# Tuning a helical minibinder against TfoX

The most distinctive residue of this site on the competence protein TfoX, from Hyphomicrobiales, is a phenylalanine in a short loop between strands. Nearby lies a hydrophobic surface bordered by loops rich in arginine and lysine. We start with a 69-residue, three-helix minibinder.

Target sequence: MDHEHLRDLFAGMPRLSIRRMFGGVGLYSDGVVFALGAFDEIWIKVDAEVQPLFEQAGSRPFRYRGKNRDVQLPYWSLPDAALDDPDEALKWGRLGLAASLRAPKRASKAKRSRKSAPQPA

Starting binder: DEEEEIKEAVDAFVEYLKSIEKNGDYSAESKKKLQKLAEEVLKEARKRGNEPDFLYVMILYADFMREIQ

Computed backbone of the complex, before any changes:
């Protein structure tokens, strides 16, 4: 996936940044990940609020079937109509950003509940 | 079996990630080990074209990095 193409495609996102991630990329707006790119595909963060829009657009969810795992992750493919249309890509990117902002952070609970920890002396 | 080995590597990554979360061990040593496990999976998955294994580990790693920032 060409970073220049991604930058042009999502240029409307506020303070867009693209970070390399093991040969794929993370797409961030104001430091919040809203999409991931790998294998010439773009995957958008999705939650229950926006999922019906992705379904209506013919997007597909990411599902992983491993040896002992069968899970659906909260990422859906960027609808095909948006792949070369920055106005459409912005629409879906904004939905992904909103879903990412609504998502709870796992570590924030542990961070807030840590009052003191025994330290090895 | 090469496909079986990749799936086992994915499981090792996921189980270590779960142990970090369960134990609250976000030390630099734990993060470094998690990164090495991810690199092992992602290198092999890319080489063999195992897109689902690559994406799964990449998504989980991105979410983990989001948590600790």
């Amino acid at each position: 996936m060409d970073h220049e193409h991604l930058r042009d495609l999502f240029a409307g996102m506020p303070r867009l940044s693209i970070r390399r991630m093991f040969g794929g990329v993370g797409l961030y707006s104001d430091g919040v990940v809203f999409a991931l790119g790998a294998f010439d595909e773009i995957w958008i963060k999705v939650d229950a609020e926006v999922q019906p829009l992705f379904e209506q657009a013919g997007s597909r969810p990411f599902r992983y079937r491993g040896k002992n795992r069968d899970v659906q992750l909260p990422y859906w493919s960027l609808p095909d109509a948006a792949l070369d249309d920055p106005d459409e890509a912005l629409k879906w990117g904004r939905l992904g950003l909103a879903a990412s902002l609504r998502a709870p952070k796992r570590a924030s609970k542990a961070k807030r509940s840590r009052k003191s920890a025994p330290q090895p002396a | 079996d090469e496909e079986e080995e990749i799936k086992e590597a994915v499981d090792a990554f996921v189980e270590y990630l779960k142990s970090i979360e369960k134990n609250g061990d976000y030390s630099a040593e734990s993060k470094k080990k998690l990164q090495k496990l991810a690199e092992e999976v992602l290198k092999e998955a890319r080489k063999r074209g195992n897109e689902p294994d690559f994406l799964y580990v990449m998504i989980l790693y991105a979410d983990f990095m989001r948590e600790i920032q």

All structures and binding changes here are computed predictions, not laboratory measurements. Each variant mutates the running best binder, initially the starting design.

## 1. E67L

Binder Glu67, on helix 3, lies against target Arg106 and Ala107 and forms a salt bridge with the arginine. Next to the running best, the E67L variant is predicted to bind about equally well. Leucine contacts target Lys105 and Arg106, and its backbone hydrogen-bonds to that of Ala107, perhaps offsetting the lost charge pair. Glu67 stays.

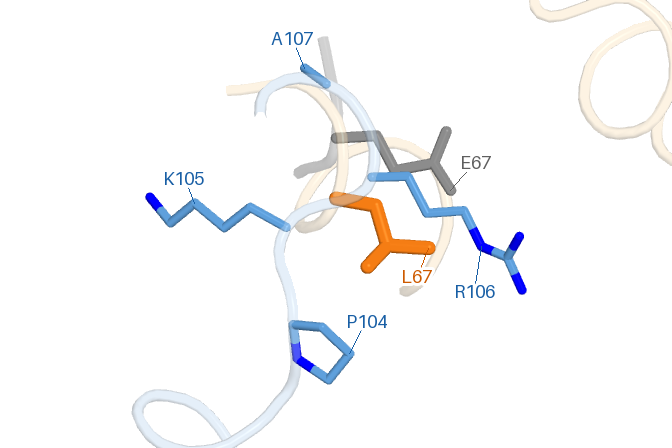
E67L beside target Lys105, Arg106 and Ala107, with the old side chain gray, the new one orange and target residues blue. Only one of the repeated predictions is pictured each time, with dashes for its possible hydrogen bonds; the text counts only contacts that most of the models share.

## 2. D53S

Binder Asp53, early in helix 3, rests against target Tyr64 and hydrogen-bonds to it. The binder carrying D53S shows essentially no change in predicted affinity. Serine only grazes the tyrosine, which suggests that the hydrogen bond contributes little overall. The mutation is not kept.

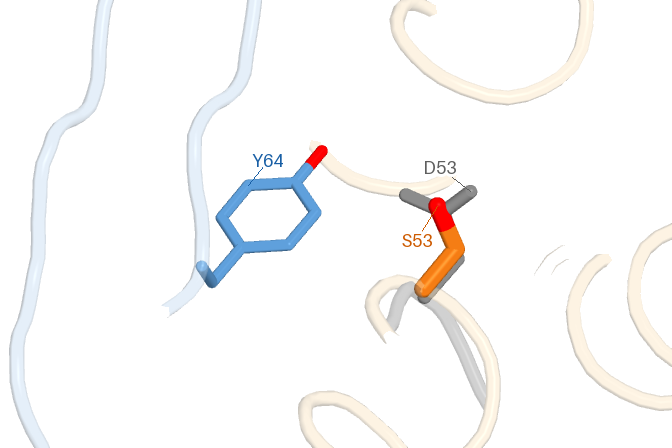
D53S beside target Tyr64.

## 3. M58K+E67H

On helix 3, binder Met58 contacts target Met21, Leu36 and Ala38, while Glu67 pairs with target Arg106. This variant is expected to associate far less readily than the running best, and is dropped. No reliable binding geometry emerges. Burying a charged lysine among hydrophobic residues is a plausible cause, though the mutations are not separated here.

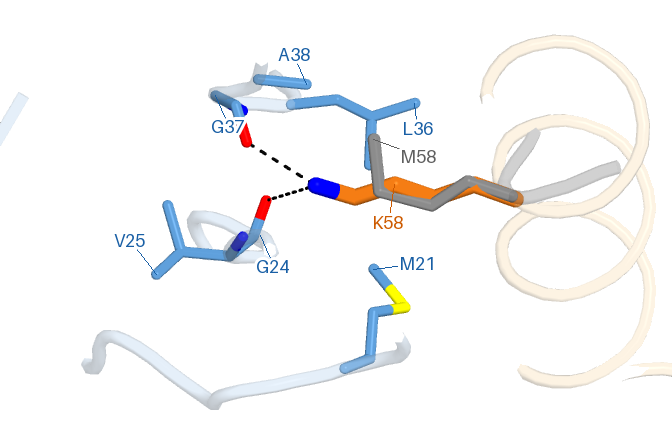
M58K with target Met21, Val25, Leu36 and Ala38.

## 4. E4S

Binder Glu4, near the start of helix 1, forms a salt bridge with target Lys67. Once E4S is in the sequence, computed affinity is about unchanged. Serine makes no lasting target contact. The bridge is probably dispensable, as exposed charge pairs competing with water often are. The running best stands.

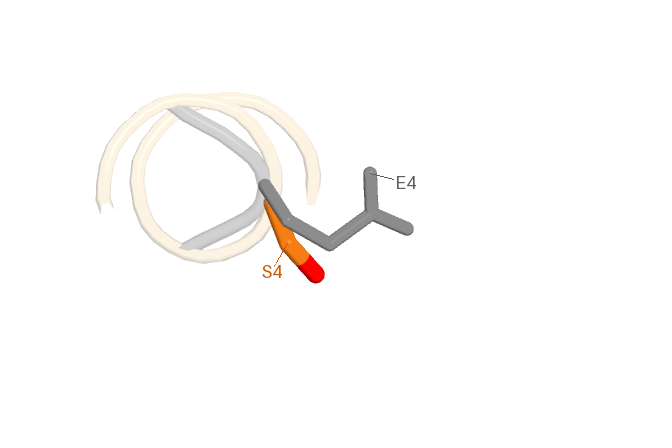
E4S, with the old binder overlaid on the new pose and no target residue near enough to draw.

## 5. M58I

This time binder Met58, which sits against target Met21, Leu36 and Ala38, changes alone. With M58I installed, the design is predicted to be an inferior binder, so methionine stays. The complex is too uncertain to read contacts from. Hydrophobicity alone seems insufficient: isoleucine branches near the backbone and may lack the reach and flexibility this spot needs.

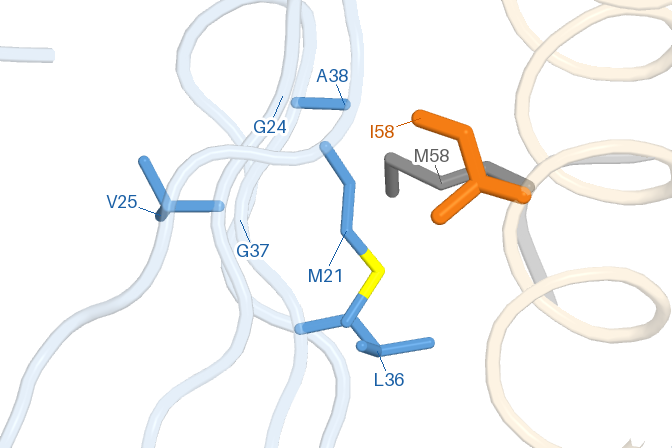
M58I with target Met21, Val25, Leu36 and Ala38.

## 6. E4D+Y61F

Binder Glu4 pairs with target Lys67, and binder Tyr61, on helix 3, leans on the target's loop phenylalanine, Phe22. It would seem that E4D+Y61F leaves modelled affinity about where it was. The shorter aspartate loses the salt bridge, while Phe61 keeps the ring contact, suggesting that the tyrosine hydroxyl is unnecessary. Neither mutation is carried forward.

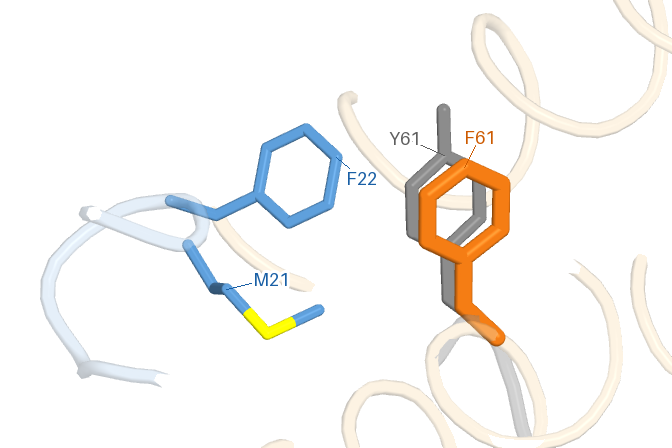
Y61F beside target Met21 and Phe22.

## 7. K7Y

Binder Lys7, on helix 1, touches target Gly66 and hydrogen-bonds to the backbone of Arg65. The K7Y variant is predicted to bind about as well as the running best. Tyrosine lies along target Gly66 and Lys67, apparently an even trade of a hydrogen bond for packing. Lys7 remains.

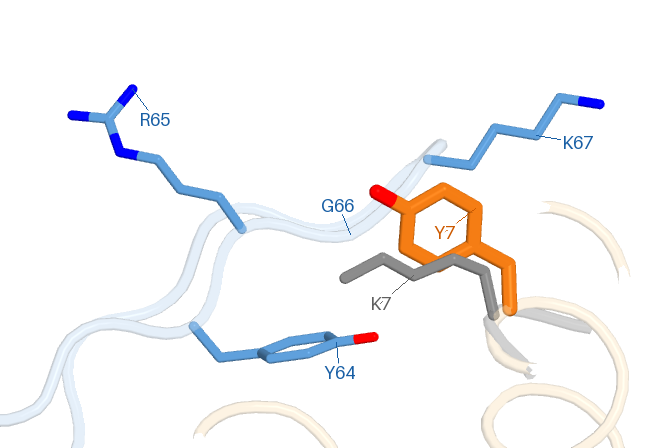
K7Y beside target Tyr64, Arg65, Gly66 and Lys67.

## 8. Y56N

Binder Tyr56, on helix 3, nestles among target Phe62, Tyr64, Arg69, Val71 and Leu73. Compared with the running best, the binder carrying Y56N shows a large loss of predicted affinity and is discarded. It cannot be placed on the target with confidence. A small polar amide probably cannot fill the space the ring occupies.

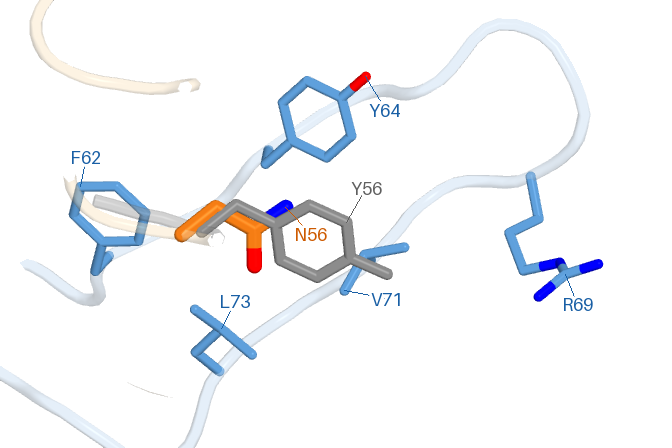
Y56N with target Phe62, Tyr64, Arg69, Val71 and Leu73.

## 9. R66Q

Binder Arg66, late in helix 3, lies against target Lys105. The R66Q variant is expected to associate more readily, and it becomes the running best. Glutamine settles against target Val32 and Val33 and hydrogen-bonds to the Val33 backbone, while binder Asp63 gains a hydrogen bond to target Tyr75. The benefit may come both from an amide that suits the strand's backbone and from removing a positive charge beside a basic loop.

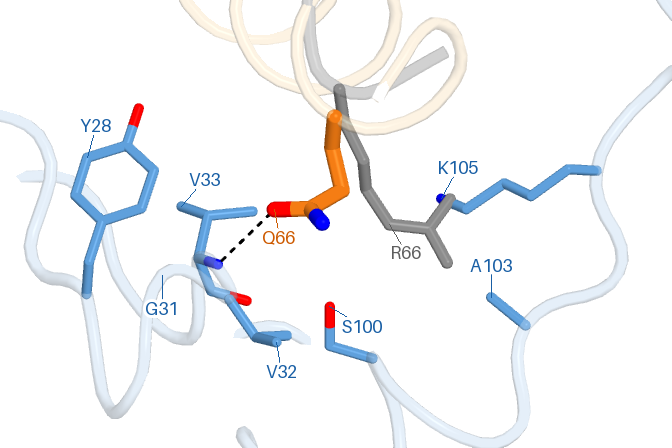
R66Q with target Val32, Val33 and Lys105.

## 10. V10M+I59R

Binder Val10, on helix 1, touches target Tyr64, and binder Ile59, on helix 3, sits among target Leu36, Phe62, Leu73 and Tyr75. Once both mutations are in, computed affinity is far lower, and neither is kept. The binder shifts: Arg59 retains only target Tyr75, and Met10 just brushes target Arg69. A charge in the hydrophobic patch is the likelier problem, but V10M may contribute.

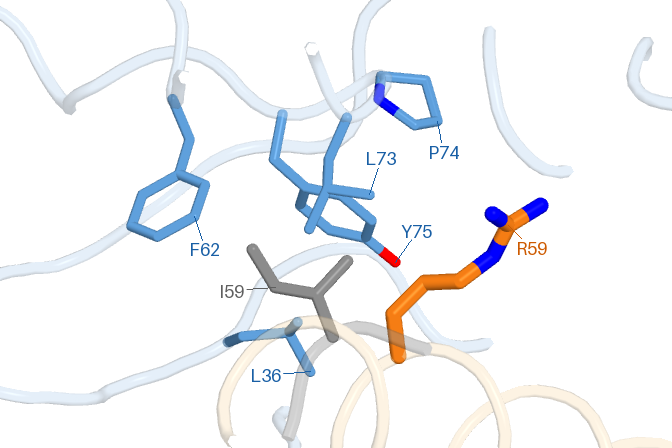
I59R with target Leu36, Phe62, Leu73 and Tyr75.

## 11. A28D+A62V

Binder Ala28, on helix 2, has no persistent target contact, while Ala62, on helix 3, touches target Met21 and Leu36. With A28D+A62V installed, the design is predicted to be a far superior binder, and both mutations join R66Q in the running best.

Val62 keeps alanine's partners and also reaches target Val33; Asp28 has no stable partner in this model. Nearby packing adjusts, with binder Phe54 reaching target Gly24 and binder Met58 exchanging target Ala38 for Val25. Valine plausibly fills spare hydrophobic space, although neither mutation is tested alone.

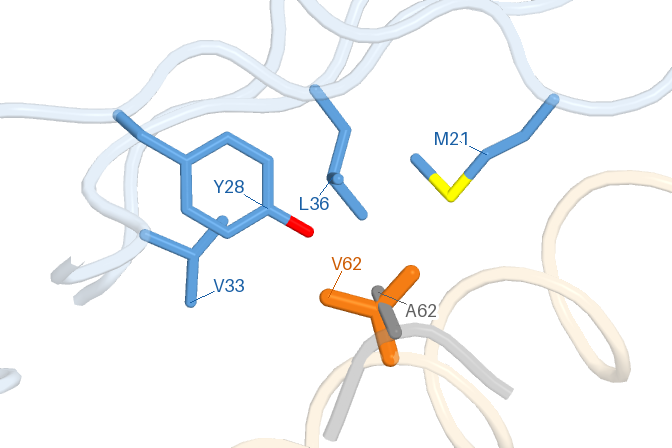
A62V with target Met21, Tyr28, Val33 and Leu36.

## 12. L55M

Binder Leu55, on helix 3, rests on target Trp43 and Phe62. L55M appears to leave modelled affinity where it was. Methionine contacts the same rings, so either hydrophobic side chain seems adequate. Binder Tyr56 also gains a hydrogen bond to target Arg69, without evident benefit. Leu55 stays.

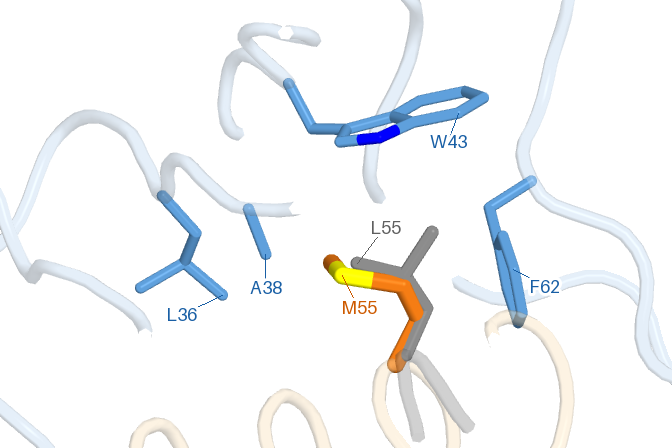
L55M beside target Trp43 and Phe62.

## 13. K7L

In the current running best, binder Lys7 only skims target Tyr64. The K7L variant is predicted to bind worse and is set aside. Leucine makes the same marginal contact, so the contacts do not explain the loss.

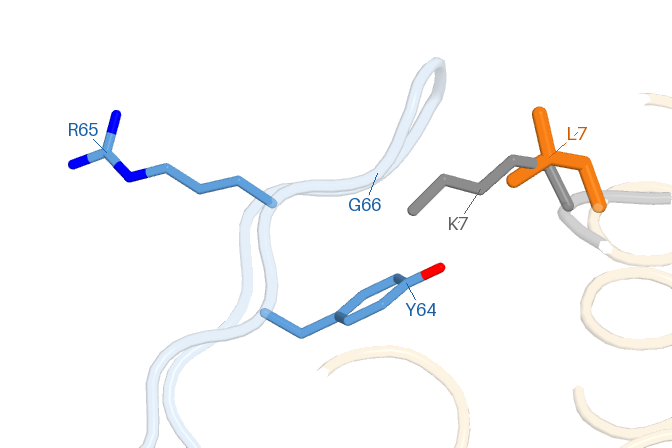
K7L near target Tyr64, Arg65 and Gly66.

## 14. Y56Q

Binder Tyr56 still occupies the pocket of target Phe62, Tyr64, Arg69, Val71 and Leu73. The binder carrying Y56Q shows a large drop in predicted affinity, so tyrosine is retained.

Glutamine contacts target Phe62, Tyr64 and Leu73 but misses Arg69 and Val71. Binder Asp11 and Glu15 also lose their salt bridges to that arginine, and binder Val14 loses its packing against it. Together with Y56N, this suggests that the ring both fills the pocket and holds the arginine where helix 1 can reach it.

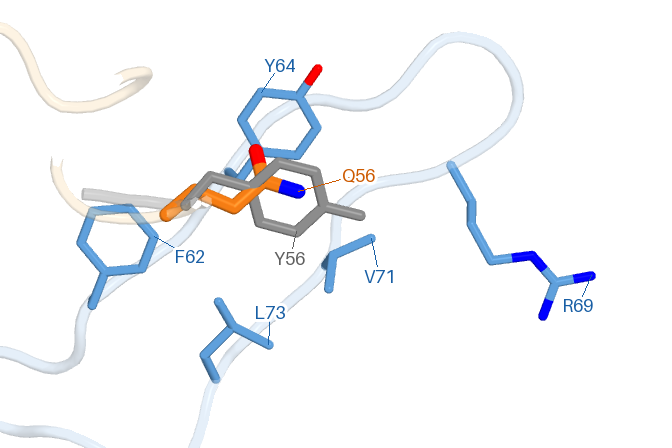
Y56Q with target Phe62, Tyr64, Arg69, Val71 and Leu73.

## 15. E15R+E67V

Binder Glu15, on helix 1, pairs with target Arg69, while binder Glu67 now only brushes target Pro104, Arg106 and Ala107. This variant is expected to associate far less readily than the running best and is not kept.

Arg15 finds no steady partner; Val67 lies against target Arg106, with a hydrogen bond between their backbones. Since leucine was tolerated at position 67 earlier, the charge reversal near target Arg69 is the stronger suspect, though it is not isolated.

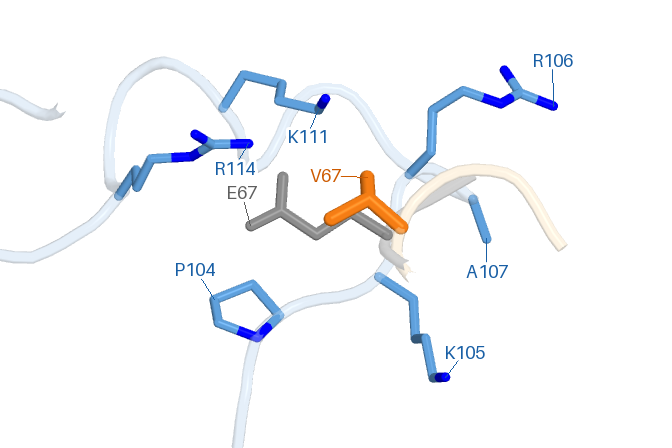
E67V with target Pro104, Lys105, Arg106 and Ala107.

## 16. R46F

Binder Arg46, on helix 2, contacts target Gly23. Once R46F is in the sequence, predicted affinity is higher, and the mutation is kept. Phenylalanine retains that contact and adds target Phe22 and Phe39, whose rings probably suit an aromatic neighbour better than a charged one. Elsewhere, binder Tyr56 gains a hydrogen bond to target Arg69, and binder Glu67 a salt bridge to target Lys45.

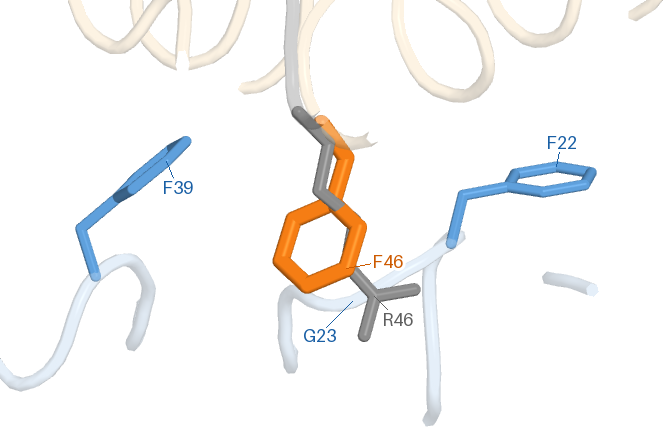
R46F with target Phe22, Gly23 and Phe39.

## What this target wants from a binder

The overall best design carries A28D+R46F+A62V+R66Q. It is predicted to bind far better than the start, with a confidently modelled interface.

Final binder: DEEEEIKEAVDAFVEYLKSIEKNGDYSDESKKKLQKLAEEVLKEAFKRGNEPDFLYVMILYVDFMQEIQ

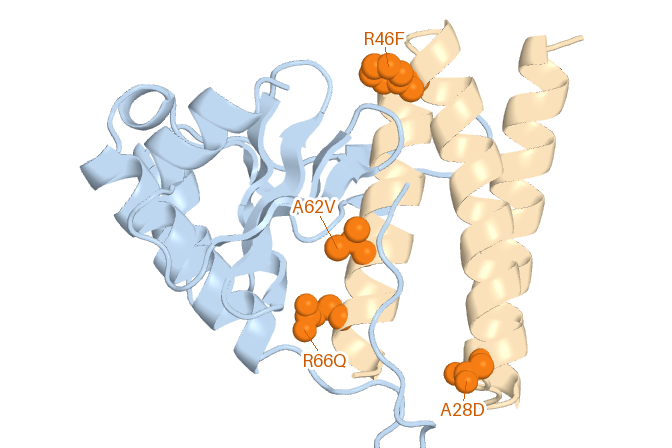
The final complex, with the target pale blue, the binder pale orange and side chains that differ from the start as orange spheres.

The predictions favor a hydrophobic face on binder helix 3: tyrosine at 56, methionine at 58, isoleucine at 59, and leucine or methionine at 55. They also favor Val62, reaching target Val33, together with Asp28, which pairs with target Lys115 in the final model.

Around that core, they favor an aromatic ring at binder position 46, joining binder Phe54 against target Phe22 and Phe39, and a neutral amide at 66 to meet the target's Val33 backbone. Acidic residues on helix 1 appear to suit target Arg69, whereas binder positions 4, 53 and 67 tolerate some change.

The predictions argue against replacing the binder's Tyr56 ring with a polar amide or swapping Met58 for isoleucine. With less certainty, because those mutations come in pairs, they also argue against positive charge at binder positions 15, 58 and 59.